# Side-chain substitutions in an antibody Fv against an actinomycete glutaredoxin

This site asks a binder to cover exposed hydrophobic groups while accommodating the charges around them. Tryptophan, tyrosine and leucine side chains lie among histidines, acids and bases, on a surface built mostly from helices and loops. The target is a glutaredoxin family protein from Actinomycetes, and the binder is an antibody Fv with a heavy chain (HC) and a light chain (LC).

Target sequence: MTTVTLIGKPGCHLCEDARAVVDAVLAEFPGVGMLERSILDDPALHERYWDEIPVVMIDDAVHTIYRVDADRLRAALAAAQA

Starting Fv: VH: QVQLQESGPGLVAPSQSLSITCTVSGFSLTEYEVNWVRQPPGKGLEWLGMISALGLTAYNSALKSRLSISKDNSKSQVFLKMNSLHTDDTARYYCARLDDGGNAYWGQGTTVTVSS VL: DIVLTQSPASLSASVGETVTITCRASGNIYDKLAWYQQKQGKSPQLLVYYADRLKDGVPSRFSGSGSGTQYSLKINSLQPDDFGSYYCQHVRSRHSTFGGGTKLEIK

Predicted structure:
């Protein structure tokens, strides 16, 4: 099962923007899971990503940081399902 | 409601150390990072460094050997220390919460003069 | 470290004119760039974040643009309250920097 992970933190406005795009795209892919993680809850994520959030991952690979482009995400998820 | 306030020594002799305390309210230091910025008289803003929510620090590379930033989450205080002061370190020193999502909260700053 | 080169260093303009201030980064900063206004004796005030997003409450005559290494702040129809100093900032916690500033003066 393909999973999209959004790494961010509470109160992060850019993370909220990213979530909105991810949610809209995932509505087109009902078989793709969604997971959110906070850098405040995981010291390893904090050390790795504290100045790179929001991070969007597809499975174990980083898809993008900072901005999410809906067309690029859609294409990546379609490819993952192929 | 979010506030930051700097408290510092005012006047310091060259070669001595500077210590400034930033007291914050309206947010938790466990959730937000705090930055230090200075501005010499009549000059621009210079980023000094920061401390993250979980205690990671980063510094302006030109000043890194002289800077130390720490905090006490329970007291809502962030501390700046700068060693080996020069007269060129005369400036207004600010602490600030500089979010990446459209929020920037600055203290009013505290003036530090480095002079014999 | 990223270096921000802000230009011009000073600018004279009349009320009603349109001005553009530029900020060039020494490497890609991924739109993590903010613009601040500072009045004499006051703390800096945020105008634009993430290169092109206007902070709530800032007049729409201010706008930010750019990507990669080239960024601009445009002020349409200058008002008396717009005169002061402007700074760009690369907003990355680990390696933040400010541009050298632009002083905008009444002509």
């Amino acid at each position: 099962m393909t999973t999209v992970t959004l790494i961010g933190k509470p109160g992060c406005h850019l993370c909220e923007d990213a979530r909105a795009v991810v949610d809209a795209v995932l509505a087109e892919f009902p078989g793709v899971g969604m997971l959110e993680r906070s850098i405040l809850d995981d010291p390893a994520l904090h050390e790795r990503y504290w100045d790179e959030i929001p991070v969007v991952m597809i499975d174990d690979a980083v898809h993008t940081i900072y901005r999410v482009d809906a067309d690029r995400l859609r294409a990546a998820l379609a490819a993952a399902q192929a | 409601q979010v506030q930051l306030q700097e408290s510092g020594p005012g006047l310091v002799a060259p070669s001595q150390s500077l210590s400034i305390t930033c007291t914050v309210s309206g947010f938790s230091l466990t959730e937000y990072e705090v930055n230090w910025v200075r501005q010499p008289p009549g000059k621009g803003l210079e980023w000094l460094g920061m401390i993250s929510a979980l205690g990671l620090t980063a510094y302006n590379s030109a000043l890194k050997s002289r800077l130390s930033i720490s905090k006490d989450n329970s007291k809502s205080q962030v501390f700046l220390k700068m060693n080996s002061l020069h007269t060129d370190d005369t400036a207004r020193y600010y602490c600030a919460r500089l979010d990446d999502g459209g929020n920037a909260y600055w203290g009013q700053g505290t003036t530090v003069t480095v002079s014999s | 470290d990223i270096v921000l080169t802000q230009s011009p260093a000073s600018l004279s303009a009349s009320v009603g004119e349109t001005v553009t201030i530029t900020c060039r980064a020494s490497g890609n900063i991924y739109d993590k760039l903010a613009w601040y206004q500072q009045k004499q004796g006051k703390s800096p005030q945020l105008l634009v974040y993430y290169a092109d997003r206007l902070k709530d409450g800032v007049p729409s005559r201010f706008s930010g643009s750019g990507s990669g290494t080239q960024y601009s702040l445009k002020i349409n129809s200058l008002q008396p309250d717009d005169f002061g100093s402007y700074y760009c900032q690369h907003v990355r916690s680990r390696h933040s920097t400010f541009g050298g500033g632009t002083k905008l003066e009444i002509k």

All structures and binding effects described here are predicted by computation, not measured in the laboratory. Numbering is sequential along each chain and follows no antibody scheme. Each variant is built on, and compared with, the best design so far, called the parent.

In the starting model, HC CDR-H2 lies against target H46, E47 and W50, and CDR-H3 meets target H13 and L14. The LC covers target Y66 and forms salt bridges with target D17, D51 and R67.

## HC E31->R + HC S52->M + HC G101->H + LC K32->F

This variant is predicted to be strongly deleterious and is discarded. In the parent, HC E31 and HC G101 make backbone hydrogen bonds to target K9 and H13, HC S52 packs on target W50, and LC K32 on target Y66. All four replacements are bulkier and may crowd the interface, but the model cannot place the variant reliably, so the cause is unresolved.

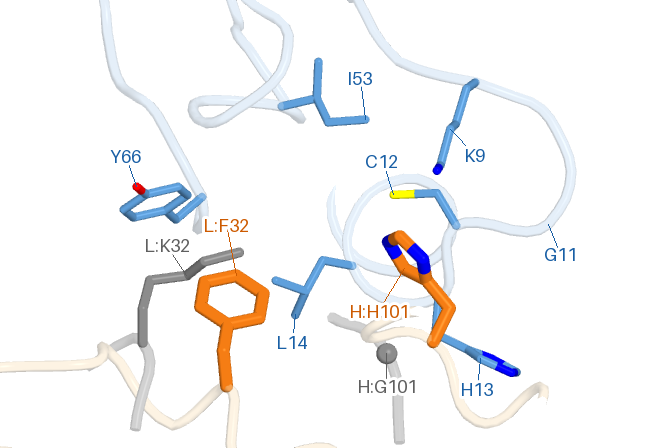
HC G101->H and LC K32->F near target K9, H13, L14 and Y66, with old side chains gray, new ones orange and target residues blue. The close-ups each come from a single predicted structure, whose polar contacts are dashed; the text follows the consensus of the predictions, so the two can differ.

## HC E33->N + LC I29->V

Predicted binding is improved, and this variant becomes the parent. HC E33 only grazes target W50, whereas the asparagine packs against it, as HC A58 now does too. A neutral amide plausibly costs less to desolvate beside the indole than a carboxylate. HC S52 and LC S93 gain hydrogen bonds to target H46 and D51, although LC R94 loses its salt bridge to the latter. LC 29 makes no lasting contact with either side chain.

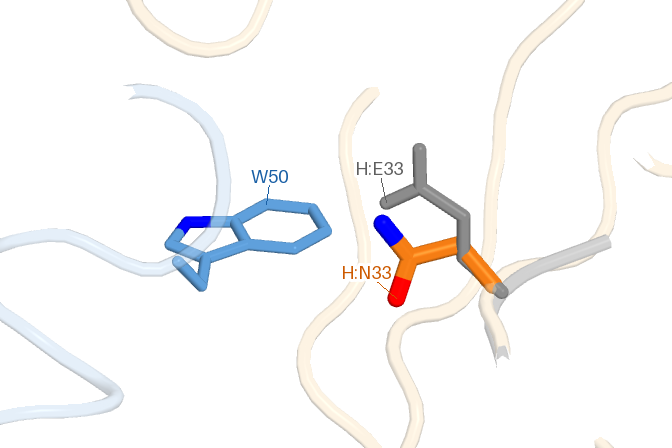
HC E33->N beside target W50.

## HC Y32->Q + LC H95->R

The pair scores below the parent and is dropped. Before and after, HC 32 only brushes target K9, and LC 95 target D51. The losses lie nearby: hydrogen bonds from the HC E31 backbone to target K9 and from LC S93 to target E52, and HC A58 packing on target W50. An indirect effect on loop shape is possible.

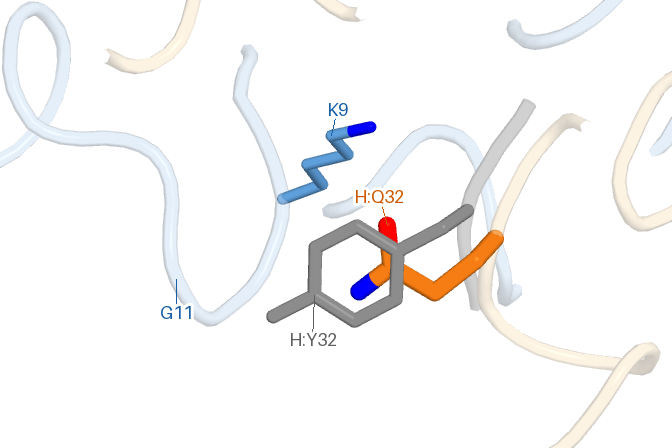
HC Y32->Q near target K9 and G11.

## HC S52->Y + HC L54->I + HC L56->I + LC Y50->H

The combination is computed to be highly unfavorable, and the parent stays. The three original HC residues together cover target L40, H46, E47 and W50, while LC Y50 spans target L14, Y66 and R67. The variant thus alters two major patches at once. It yields no trustworthy binding geometry, so the damage cannot be localized.

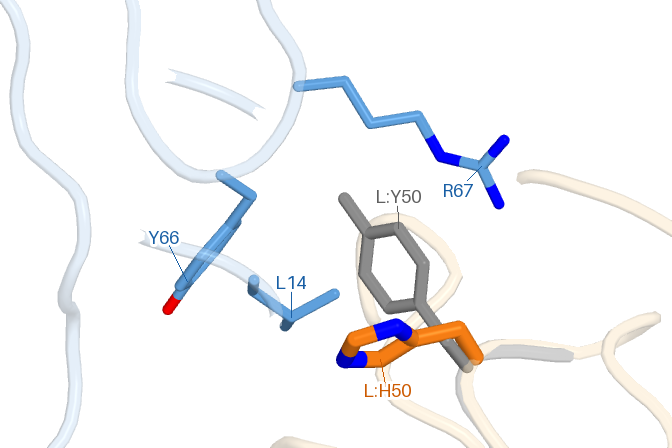
LC Y50->H near target L14, Y66 and R67, with the variant laid onto the parent's pose.

## HC S52->T + LC Y30->L

This variant is predicted to bind more tightly, and both substitutions are kept. LC L30 preserves the tyrosine's packing on target Y66 and also reaches target I65, suggesting that an aliphatic chain suits this hydrophobic pair. HC T52 stays on target W50 but lacks the serine's contacts with target H46 in this model. HC N33 and HC A58 also lose their packing on target W50, so the contacts explain the gain only partly.

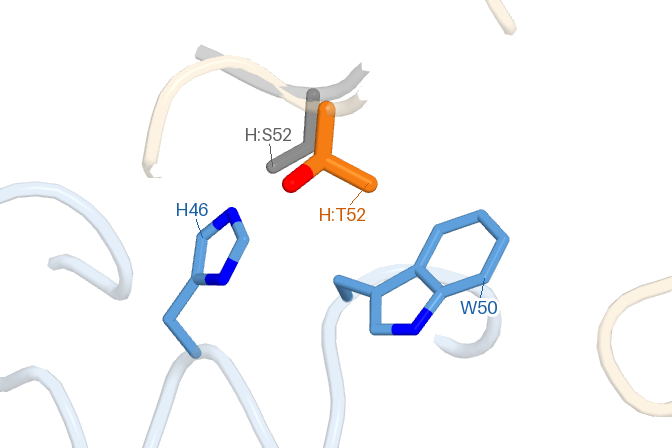
HC S52->T beside target H46 and W50.

## HC E31->S + LC K55->E

Predicted binding is essentially unchanged, so neither substitution is adopted here. HC E31 packs on target L40, while the shorter serine only skims target K9 and L40. New contacts may compensate: HC L54 reaches target L40, and HC D100 engages target C12 and the H13 backbone. The charge reversal at LC 55 lies outside the steady interface.

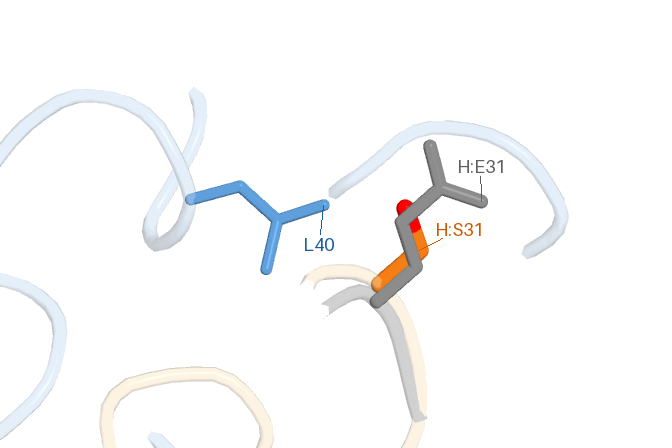
HC E31->S near target L40.

## LC L30->V + LC Y50->E

Together these are predicted to be deleterious and are rejected. Valine at LC 30 keeps target Y66 but no longer reaches target I65. Glutamate at LC 50 gains a salt bridge to target R67, but gives up packing on target Y66 and approaches the like charge of target D17. The new ion pair apparently does not repay the repulsion and lost hydrophobic contact.

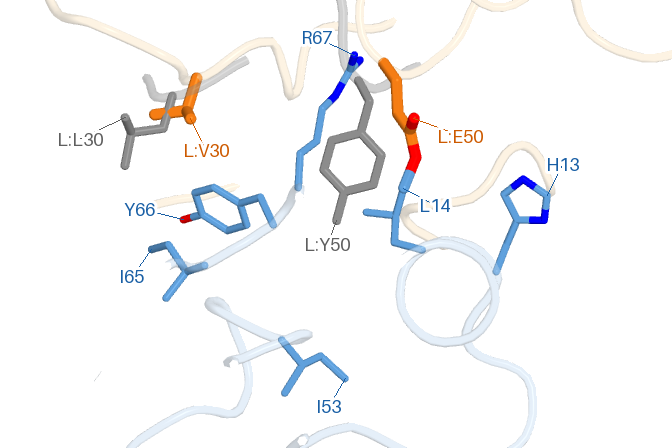
LC Y50->E and LC L30->V near target L14, I65, Y66 and R67.

## HC E31->S + LC K32->M + LC V91->S + LC S93->N

This set scores above the parent and replaces it. HC S31 trades packing on target L40 for a backbone hydrogen bond to target K9. LC M32 packs on target Y66 as the lysine does, but brings no charge to the ring, a plausible advantage. LC 91 loses a marginal contact with target Y66, and LC 93 its backbone hydrogen bond to target D51. No single substitution can be credited, and HC E31->S is neutral in its earlier pairing.

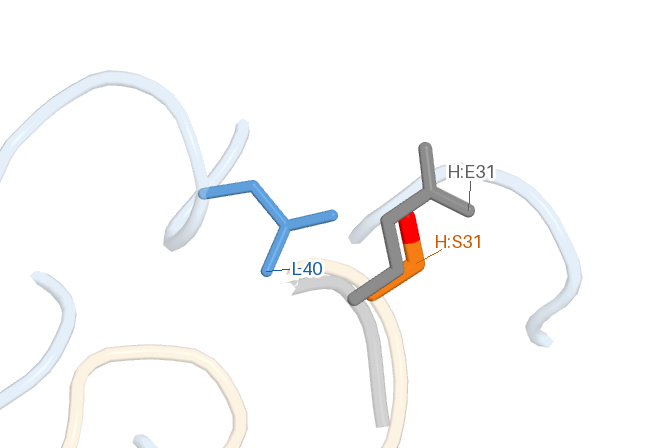
HC E31->S beside target L40.

## HC Y32->R + HC M50->F + HC D100->E + HC N103->R

Predicted binding is sharply reduced, and the variant is set aside. Where the tyrosine makes only faint contact, HC R32 hydrogen-bonds to the target P10 backbone but places a positive charge near target K9. HC S31 loses its bond to that lysine, and LC R92 its salt bridge to target E52. HC 50 still packs on target W50, while HC 100 and HC 103 make little or no contact. Repulsion may contribute to the loss.

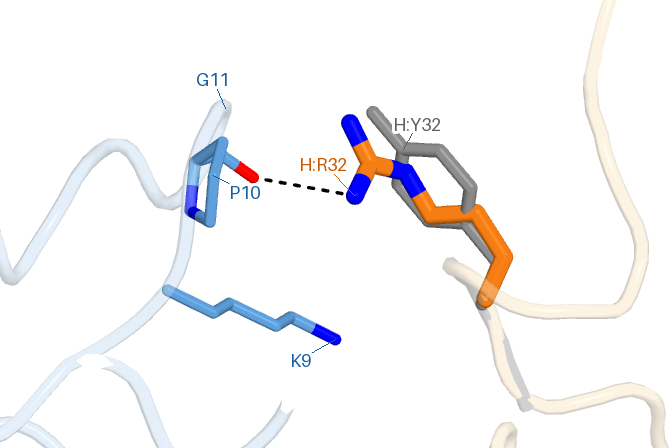
HC Y32->R near target K9, P10 and G11.

## HC Y32->P + LC Y50->R

The variant scores far below the parent and is not retained. LC R50 forms a salt bridge with target D17 and stays on target L14, but loses the tyrosine's contacts with target Y66 and R67. Either charge at this position thus finds a partner while abandoning target Y66. The proline, like the tyrosine it replaces, hardly meets the target, though it could distort CDR-H1.

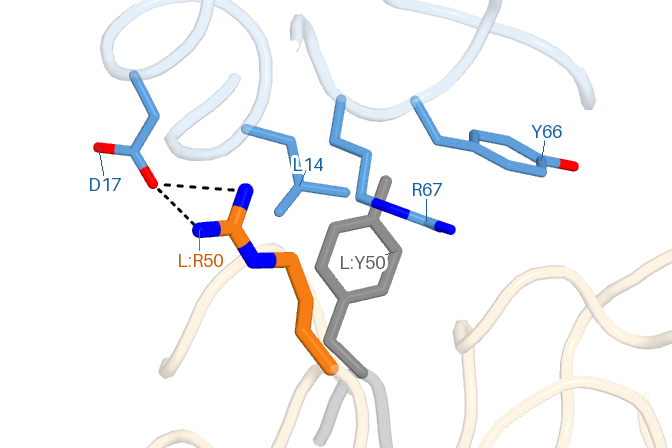
LC Y50->R among target L14, D17, Y66 and R67.

## HC N33->Y + HC L54->T

This pair is predicted to bind much more weakly, leaving the parent in place. Both new residues gain contacts: HC Y33 packs on target W50 and hydrogen-bonds to its backbone, and HC T54 adds a hydrogen bond to target H46. However, HC T52 loses its own bond to that histidine, which it makes in the current parent, and HC L56 no longer packs there. The new contacts may come at the expense of the overall CDR-H2 fit.

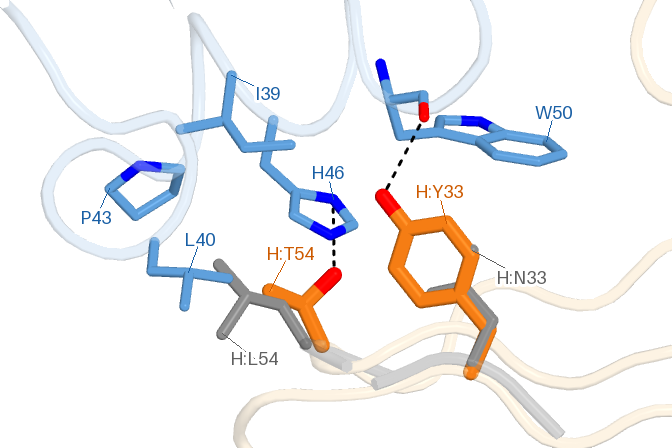
HC L54->T and HC N33->Y near target L40, H46 and W50.

## HC Y32->H

The substitution is predicted to be neutral and is not carried forward. Histidine, like tyrosine, makes only glancing contact with target K9. HC D99 gains a salt bridge to that lysine and HC D100 a backbone hydrogen bond to target H13, without net benefit. Because the glutamine, arginine and proline variants all fare worse, a ring may support this loop, although each of those carries other changes.

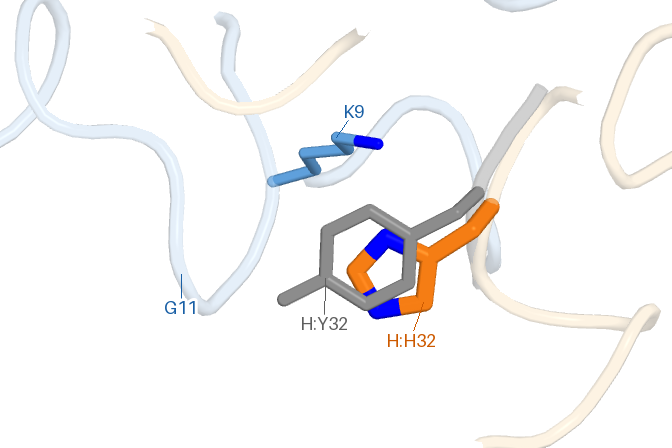
HC Y32->H near target K9 and G11.

## HC T52->I + HC L56->S

These substitutions are computed to be strongly unfavorable and are discarded. HC I52 packs on target H46 and W50 but has no hydroxyl to bond with the histidine. HC S56 loses all of the leucine's packing on target H46 and E47. Removing both polar and nonpolar contacts from one helix probably accounts for the result.

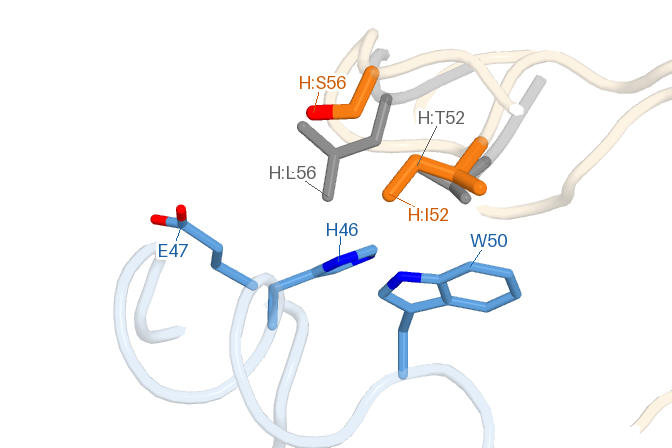
HC T52->I and HC L56->S near target H46, E47 and W50.

## HC G101->T + LC Y50->V

The variant scores about level with the parent, which is retained. LC V50 keeps target L14 and the backbone hydrogen bond to target R67, but gives up packing on target Y66 and R67. HC T101 preserves the backbone bond to target H13 and, along with LC M32, gains packing on target L14. Fuller coverage of that leucine may offset the missing ring.

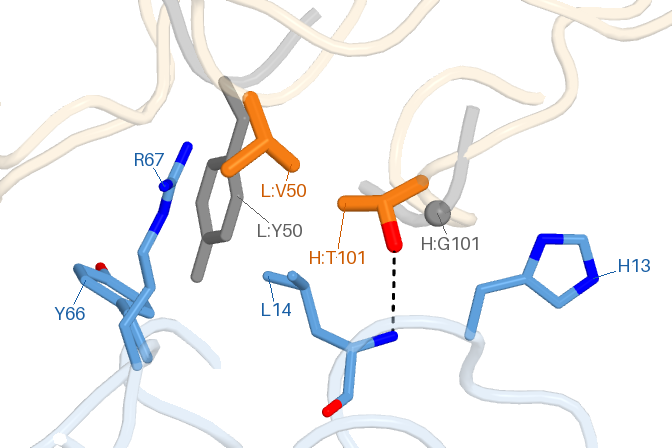
LC Y50->V and HC G101->T near target H13, L14, Y66 and R67.

## HC G102->A

This single substitution is predicted to be beneficial and defines the new parent. The glycine brushes target H13, and the alanine has no steady target contact. Nearby, HC D100 gains packing on target H13 and hydrogen bonds to its side chain and backbone, while LC Y50 loses a backbone bond to target R67. Alanine restricts backbone freedom and may hold CDR-H3 in a shape that presents the aspartate better.

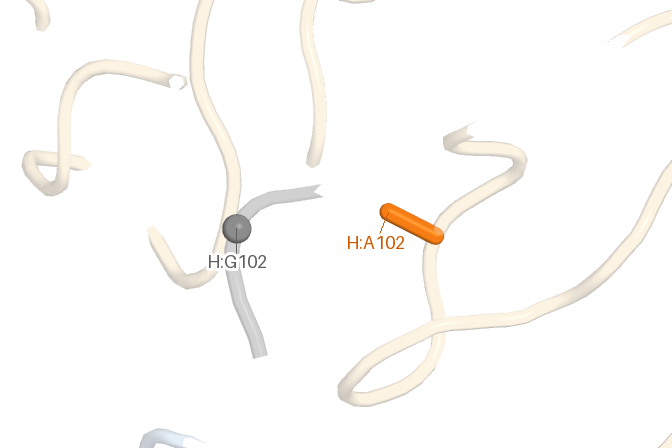
HC G102->A with the old binder laid onto the new pose, and no target residue close enough to be drawn.

## HC D100->N + LC Y50->F

Predicted binding is about the same, and the parent stands. LC F50 reproduces the tyrosine's packing on target L14, Y66 and R67, suggesting that the hydroxyl is dispensable. HC N100 keeps packing on target L14 and a hydrogen bond to the target H13 backbone, but loses the aspartate's other contacts. LC R92 also loses its salt bridge to target E52, at no evident net cost.

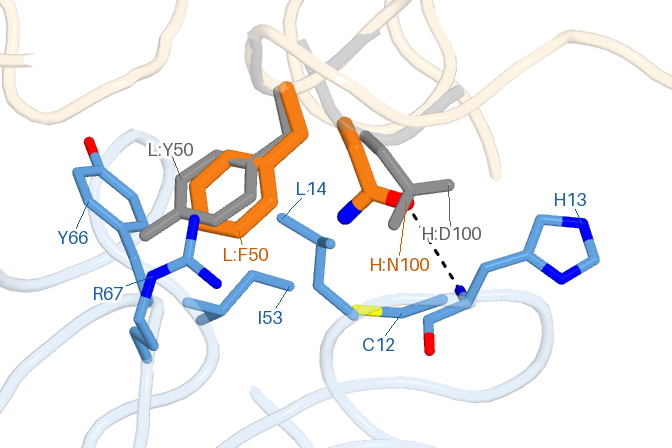
HC D100->N and LC Y50->F near target H13, L14, Y66 and R67.

## HC L54->Y + LC R94->F

The pair is predicted to be markedly deleterious and is dropped. LC R94 hydrogen-bonds to the backbone of target E47 and R48, forms a salt bridge with target D51 and packs on target W50. Phenylalanine keeps only the tryptophan contact. HC Y54 extends from target H46 to L40 and P43, but HC T52 loses its bond to the histidine. The lost arginine network is a likely cause, though it is not isolated.

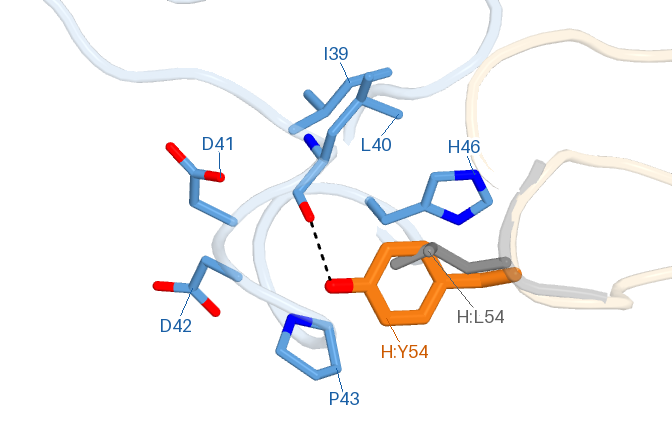
HC L54->Y near target L40, P43 and H46.

## HC L54->T + LC Y50->H

This variant is predicted to bind more weakly and is not adopted. HC T54 again hydrogen-bonds to target H46 while HC T52 loses its bond and HC L56 its packing there, a recurrence that points to the threonine. LC H50 hydrogen-bonds to target R67 and keeps target L14, but no longer packs on target Y66 or R67. On both patches, polar contacts appear to be a poor exchange for packing.

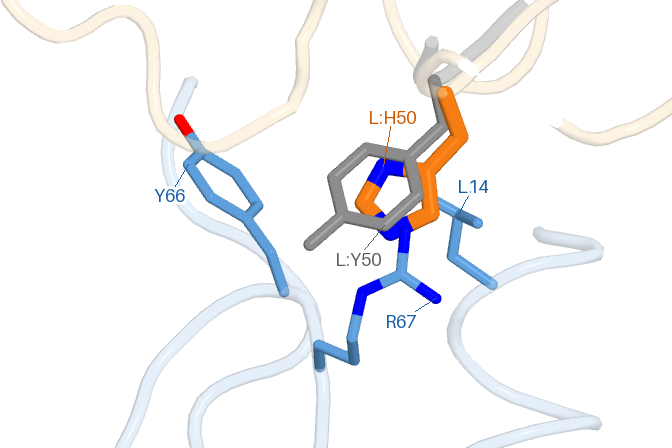
LC Y50->H near target L14, Y66 and R67.

## The final design and what the target favors

The best design is the parent established by HC G102->A, and it scores far above the start with a confidently modelled interface. It carries HC E31->S + HC E33->N + HC S52->T + HC G102->A + LC I29->V + LC Y30->L + LC K32->M + LC V91->S + LC S93->N.

Final Fv: VH: QVQLQESGPGLVAPSQSLSITCTVSGFSLTSYNVNWVRQPPGKGLEWLGMITALGLTAYNSALKSRLSISKDNSKSQVFLKMNSLHTDDTARYYCARLDDGANAYWGQGTTVTVSS VL: DIVLTQSPASLSASVGETVTITCRASGNVLDMLAWYQQKQGKSPQLLVYYADRLKDGVPSRFSGSGSGTQYSLKINSLQPDDFGSYYCQHSRNRHSTFGGGTKLEIK

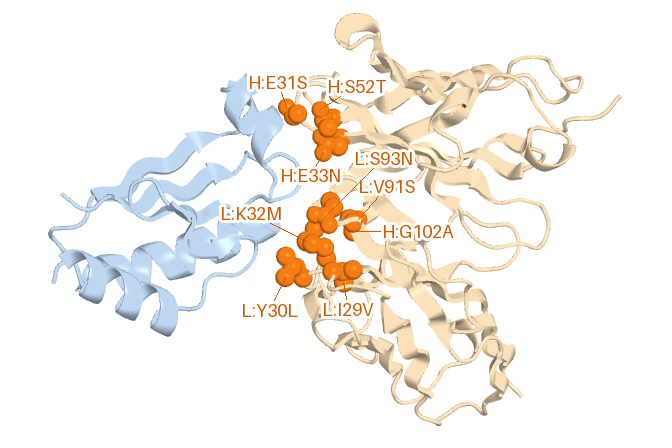
The final complex, with the target pale blue, the binder pale orange and side chains that differ from the start as orange spheres.

Most substitutions are tested in groups, so preferences at single positions remain inferences. Against target H46, E47 and W50, the predictions favor methionine at HC 50, a small hydroxyl side chain at HC 52, and leucines at HC 54 and HC 56. Around target L14, Y66 and R67, they favor nonpolar residues: LC L30, LC M32, and tyrosine or phenylalanine at LC 50, where valine is tolerated alongside HC T101.

The favored polar contacts surround these patches. HC D100 engages target H13 and L14, apparently supported by HC A102, and the HC S31 backbone bonds to target K9. LC R94 and LC R92 pair with target D51 and E52, while LC D31 and LC R53 pair with target R67 and D17.

The predictions disfavor variants with charged residues or histidine at LC 50, bulky residues at HC 52, arginine or proline at HC 32, or replacements for LC R94 or the CDR-H2 leucines. On this surface, a new salt bridge or hydrogen bond is not predicted to help when it displaces existing packing.